# A helical minibinder against a DUF6998 domain

The surface covered by the binder belongs to a DUF6998 domain-containing protein from an unclassified Amycolatopsis. It runs from a helical patch of leucines, tyrosines and other largely nonpolar residues to a region of strands and loops bearing arginines and histidines. All complexes described here are models, and each binding outcome is predicted from them, not measured.

Target sequence: MDTDSLRAASVPDLLGYYAAILQELRRREVIRTGNAPLGDYAEYLTARVYEGELEPNSVKSYDLESKDGKRVQVKARIVGPNTGAGAIFSVFRSFDFDIAVLIAFDHATYEVLWAREVPAADIEAAGSFSAHVNGHRIRIAAGKHLGTDITPRFKAILSA

Starting binder sequence: DDEEAEAEIAAAQKEFKEFMERAEKAAKEGDGSITLFDVLLKIINFHNFLETYGRTELFYAFFQ

The binder has 64 residues in three helices, the second of which makes most of the contacts. Each mutant is made from the working design, the best binder so far, and compared with it. Substitutions are always in the binder.

1. D38→E + I44→F alters the second helix. D38 has no lasting contact with the target, while I44 rests against target Y18, P37 and Y110. Computed binding goes down, and the mutant cannot be placed reliably on the target. A rigid phenyl ring may fit poorly among those three rings, but its effect cannot be separated from that of E38.

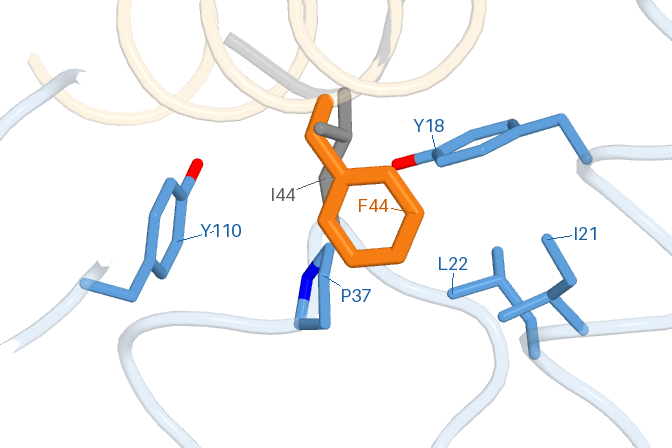
I44→F beside target Y18, P37 and Y110, with the old side chain gray, the new one orange and target residues blue. Only one of the repeated predictions is pictured each time, with dashes for its possible hydrogen bonds; the discussion ignores those that don't recur across predictions.

2. I44→M replaces, by itself, the isoleucine lying against target Y18, P37 and Y110. It is predicted to strengthen binding and enters the working design. Methionine touches the same three residues. It is nonpolar like isoleucine but unbranched and flexible, so it probably conforms better to the space between them.

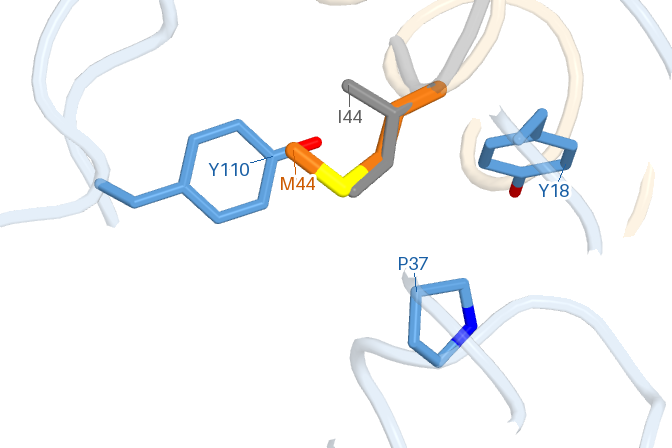
I44→M with target Y18, P37 and Y110.

3. H47→F changes a histidine that lies against target Y18 and A36, hydrogen bonding to the former and to the backbone of the latter. The mutant is a far poorer predicted binder, with no dependable bound arrangement. Phenylalanine keeps a flat ring but lacks the nitrogens that make these bonds, a likely cause of the loss.

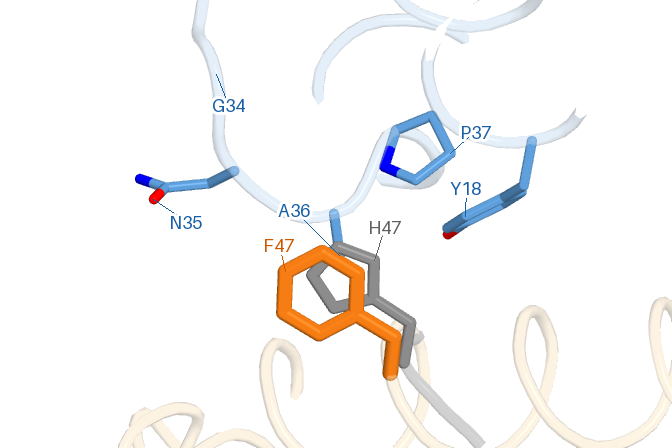
H47→F near target Y18, N35, A36 and P37.

4. In D2→E + T52→V, the aspartate contacts target H132 and forms a salt bridge with R137, and the threonine touches target R77 and S90. Computed binding is essentially unchanged, and neither substitution is kept. E2 stays against H132 but trades the salt bridge for a hydrogen bond to target S130. V52 adds target F89 to its contacts, and binder F49 meets R77. These gains and losses may offset one another.

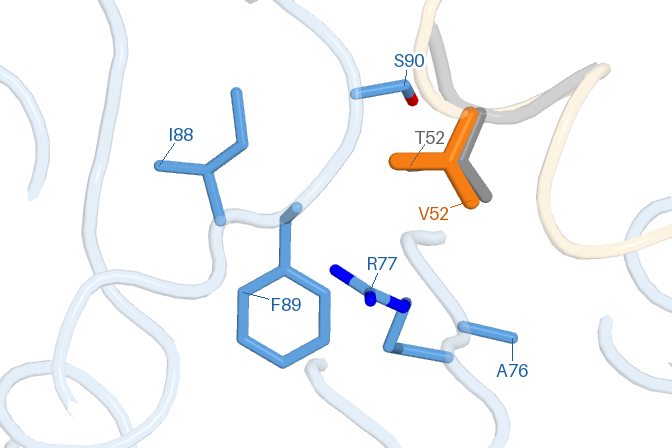
T52→V with target R77, F89 and S90.

5. E51→D shortens an acidic side chain that leans on target A36. The mutant is predicted to bind about as well, and E51 stays. Aspartate still reaches A36, suggesting that this contact does not need the extra methylene.

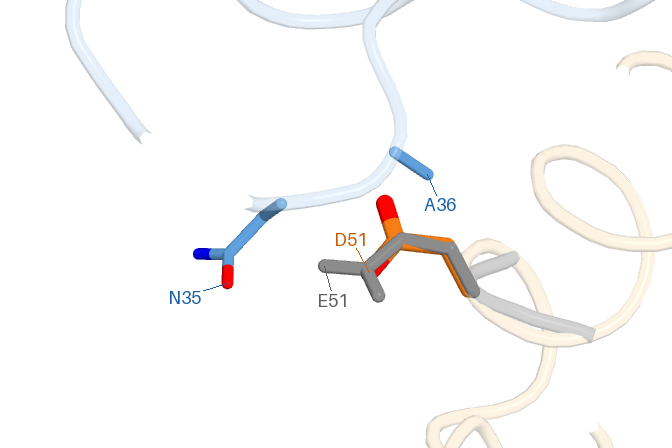
E51→D beside target N35 and A36.

6. E4→D + F59→W changes the salt-bridge partner of target R139 and a third-helix ring that touches target Y18. Predicted binding holds level, and the pair is not adopted. D4 only grazes R139, W59 keeps the Y18 contact, and binder Y53 gains one with target R77. Either the salt bridge contributes little or the other changes compensate.

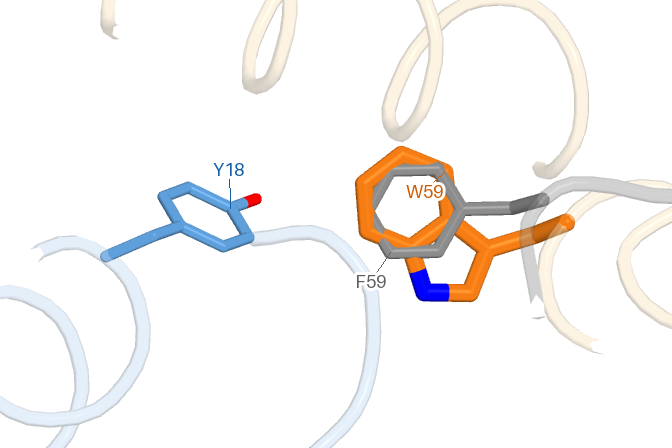
F59→W with target Y18.

7. A11→R + I43→M replaces an alanine with no persistent target contact and an isoleucine that meets target Y18. Computed binding goes up, and both join M44 in the working design. R11 finds no steady partner, whereas M43 spans target L14, L15 and Y18. Elsewhere, binder T52 gains a contact with target F89, and binder E15 loses a hydrogen bond to target N82. Methionine's wider reach over the nonpolar patch is a plausible explanation, although the two substitutions are not separated here.

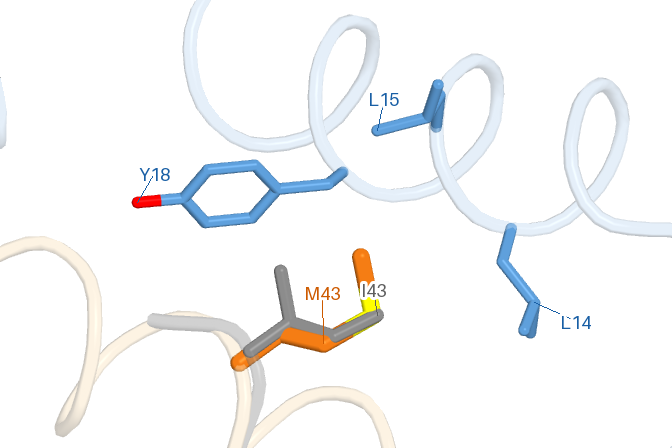
I43→M with target L14, L15 and Y18.

8. E51→D is now made with both methionines in place, and the glutamate still touches target A36. Predicted binding scarcely moves, so E51 remains. D51 preserves the contact, and side-chain length again seems unimportant.

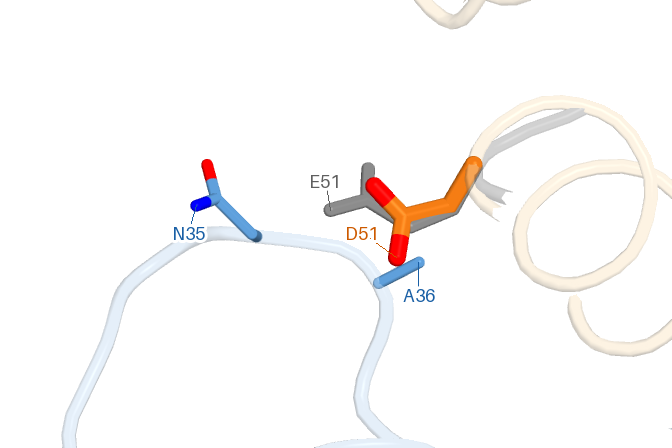
E51→D near target N35 and A36.

9. R11→A + T52→V removes the arginine, which has no steady target partner, and changes the threonine lying against target R77, F89 and S90. The mutant is a comparable predicted binder, and R11 and T52 are retained. A11 makes no steady contact, and V52 keeps all three. Binder E8 gains a salt bridge to target R77, while binder D2 loses a hydrogen bond to target S130. The result points toward M43 as the source of the gain in mutant 7, though the accompanying valine leaves some doubt.

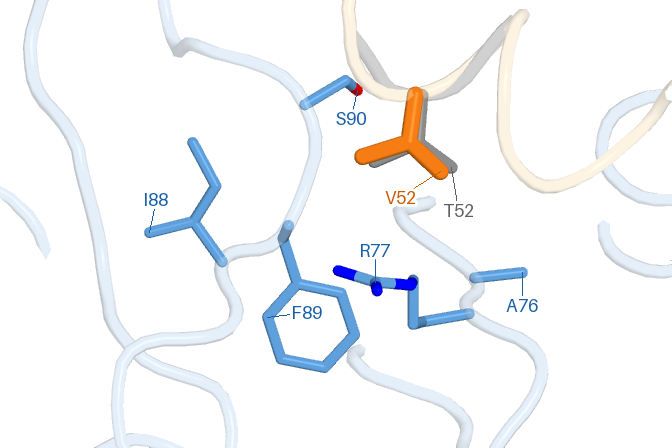
T52→V beside target R77, F89 and S90.

10. A12→G removes a methyl group from the first helix, at a position with no sustained target contact. The mutant is a better predicted binder and becomes the working design. G12 has no steady contact either, and glycine usually destabilizes a helix, so the contacts do not explain the gain.

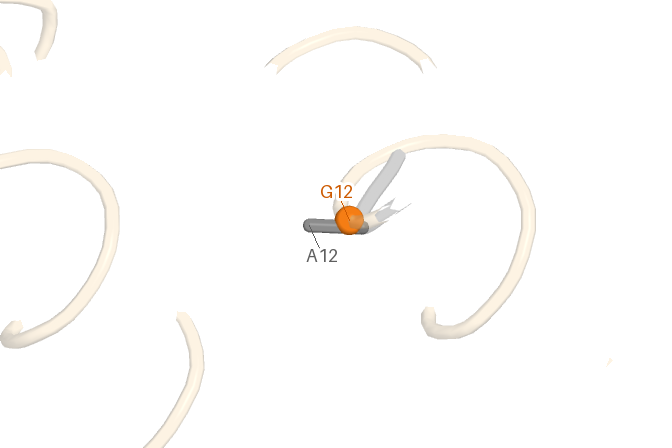
A12→G, with no target residue near enough to be drawn.

11. E4→D alone shortens the side chain that forms a salt bridge with target R139. Computed binding stays about the same, and E4 is retained. D4 makes no lasting contact, so the bridge appears dispensable, as ion pairs exposed to water often are.

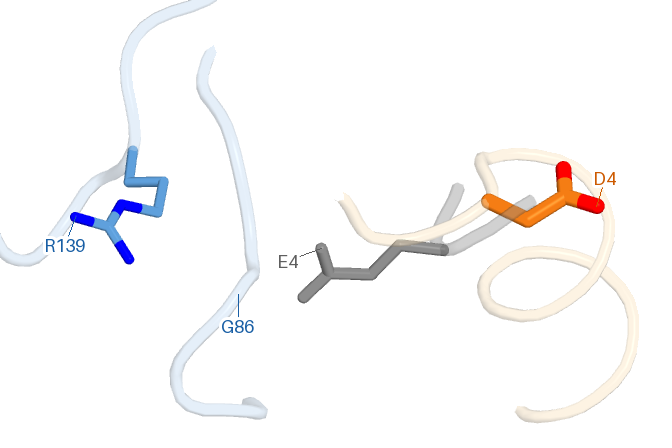
E4→D with target G86 and R139.

12. M43→F + H47→A changes the methionine spanning target L14, L15 and Y18, and the histidine that hydrogen bonds to Y18 and touches A36. Computed binding goes down steeply. F43 keeps the methionine's partners, but A47 only brushes Y18 and A36, and binder M44 loses Y18. New contacts, from binder E51 to the A36 backbone and from binder F59 to L15, do not make up the difference. Given mutant 3, loss of the histidine is the likelier cause, though F43 may contribute.

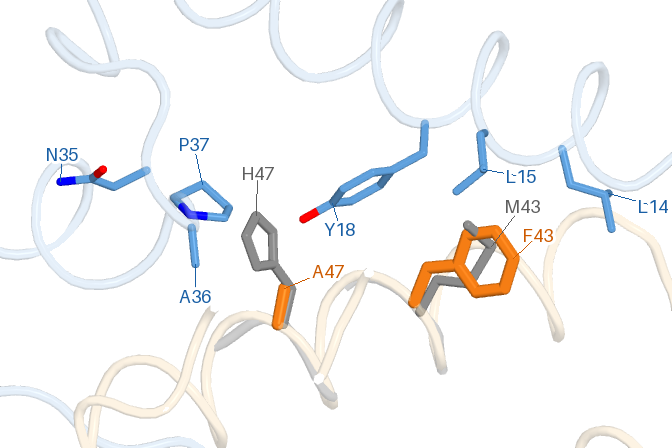
M43→F + H47→A with target L14, L15, Y18 and A36.

13. H47→Y puts a hydroxyl-bearing ring in place of the histidine that is bonded to target Y18 and rests against A36. The mutant is predicted to bind much worse, and the model gives no trustworthy placement. Tyrosine can hydrogen bond, but its polar group lies farther out on a larger ring. Taken with phenylalanine and alanine, this suggests that the site needs both the size of histidine and the position of its nitrogens.

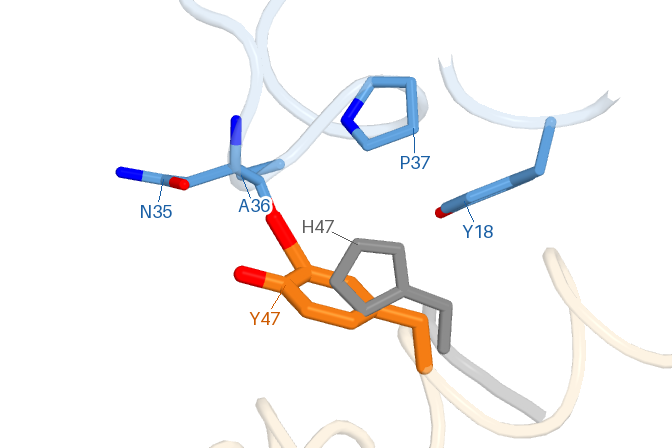
H47→Y near target Y18, N35, A36 and P37.

14. F59→Y adds a hydroxyl to the ring touching target Y18. Predicted binding is much the same, and F59 stays. Y59 maintains the contact, as tryptophan does in mutant 6, so this position seems to accept various aromatic rings.

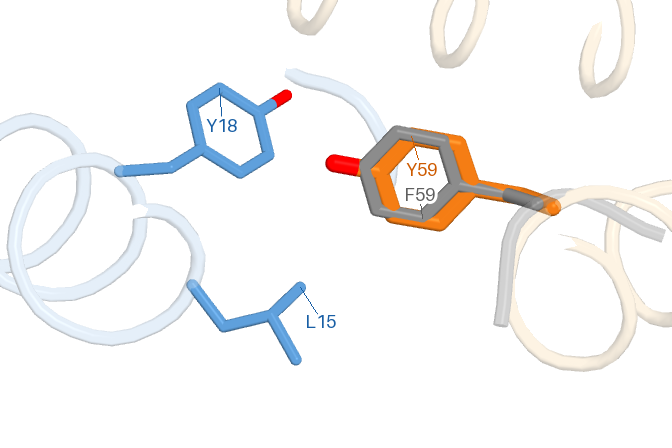
F59→Y with target L15 and Y18.

15. N45→D replaces an amide that hydrogen bonds to target Y110 and to the backbone of target H107. It is predicted to weaken binding greatly. D45 keeps the bond to Y110 but loses the one to H107. Although nearly identical in shape, aspartate cannot donate a hydrogen bond when ionized. The likely penalty is a lost donor for a backbone carbonyl, compounded by a charge within the interface.

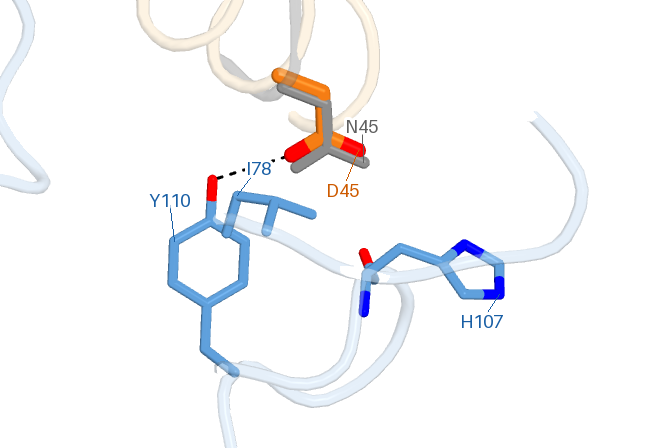
N45→D with target I78, H107 and Y110.

16. E15→S shortens a first-helix residue that lies against target N82. Computed binding shows no clear change, and E15 is kept. Serine scarcely reaches N82, which suggests that the contact contributes little.

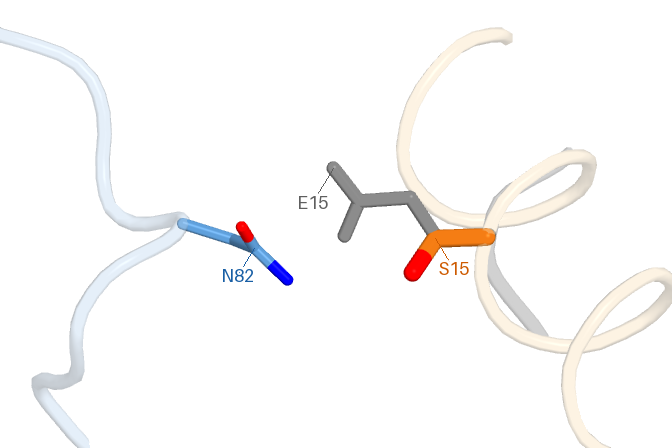
E15→S beside target N82.

17. A5→D + M44→K introduces charges at an alanine that just grazes target R137 and at the methionine set against target Y18, P37 and Y110. The mutant is a much poorer predicted binder, and its position on the target is uncertain. Lysine is flexible like methionine, but burying its charge among these rings would probably be costly. An effect of D5 cannot be excluded.

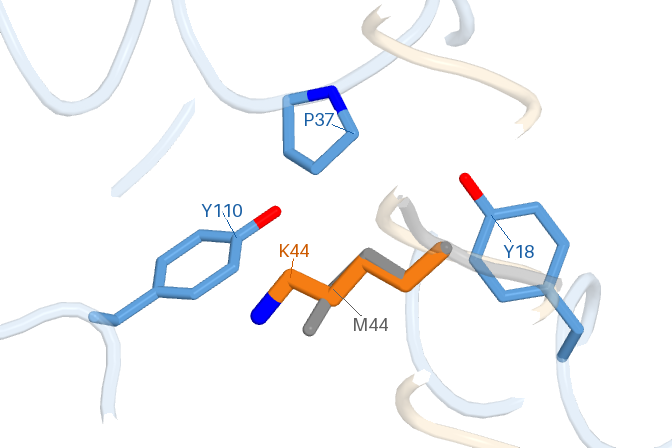
M44→K with target Y18, P37 and Y110.

18. E51→N shortens and neutralizes the side chain touching target A36. Computed binding is little affected, and E51 stays. N51 still meets A36, so this contact appears to need neither the charge nor the full length of glutamate.

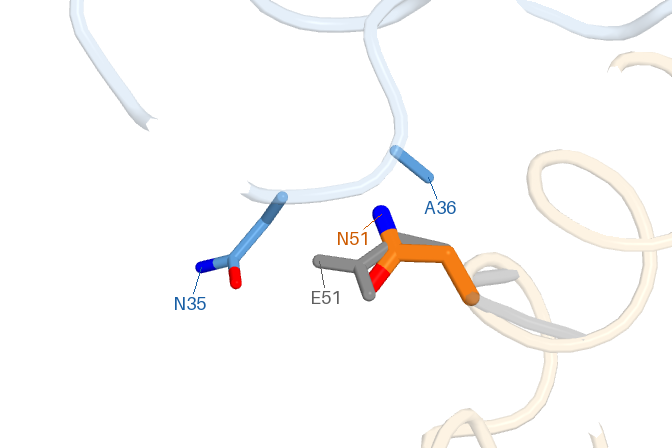
E51→N beside target N35 and A36.

The best design overall is mutant 10, which carries A11→R + A12→G + I43→M + I44→M. It is predicted to bind far better than the starting design, and its interface is modeled with confidence.

Final binder sequence: DDEEAEAEIARGQKEFKEFMERAEKAAKEGDGSITLFDVLLKMMNFHNFLETYGRTELFYAFFQ

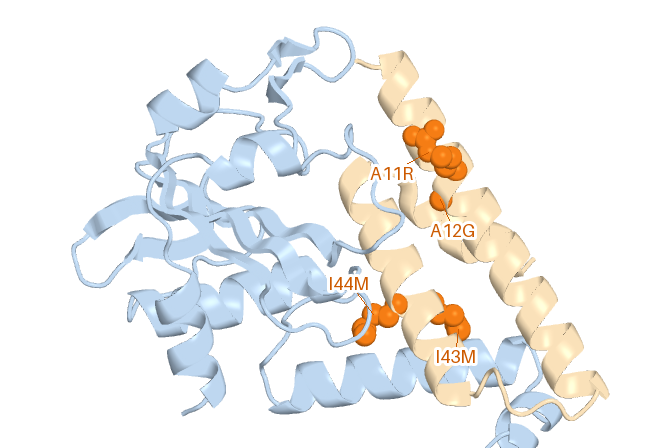
The final complex, with the target pale blue, the binder pale orange and the side chains that differ from the start as orange spheres.

Against this target, the predictions favor a second helix that combines pliable nonpolar side chains with precisely placed polar ones. Methionine suits binder position 44, against target Y18, P37 and Y110, and probably position 43, across target L14, L15 and Y18. Position 47 calls for histidine, bonded to target Y18, and position 45 for asparagine, bonded to target Y110 and the H107 backbone. Binder L36, V39, L40, L41 and F63 extend the nonpolar contact, and N48 hydrogen bonds to target Y110 and the L38 backbone, but these positions are untested.

The remaining tested positions are more permissive. The models accept several aromatic rings at binder position 59, short or neutral polar residues at 51, and valine at 52 in paired substitutions. They place little value on the contacts of binder E4 and E15, and their preference for G12 remains unexplained. They disfavor aspartate at 45 and every replacement tried for H47. Phenylalanine and lysine at 44 are also best avoided, although each is seen only alongside a second substitution.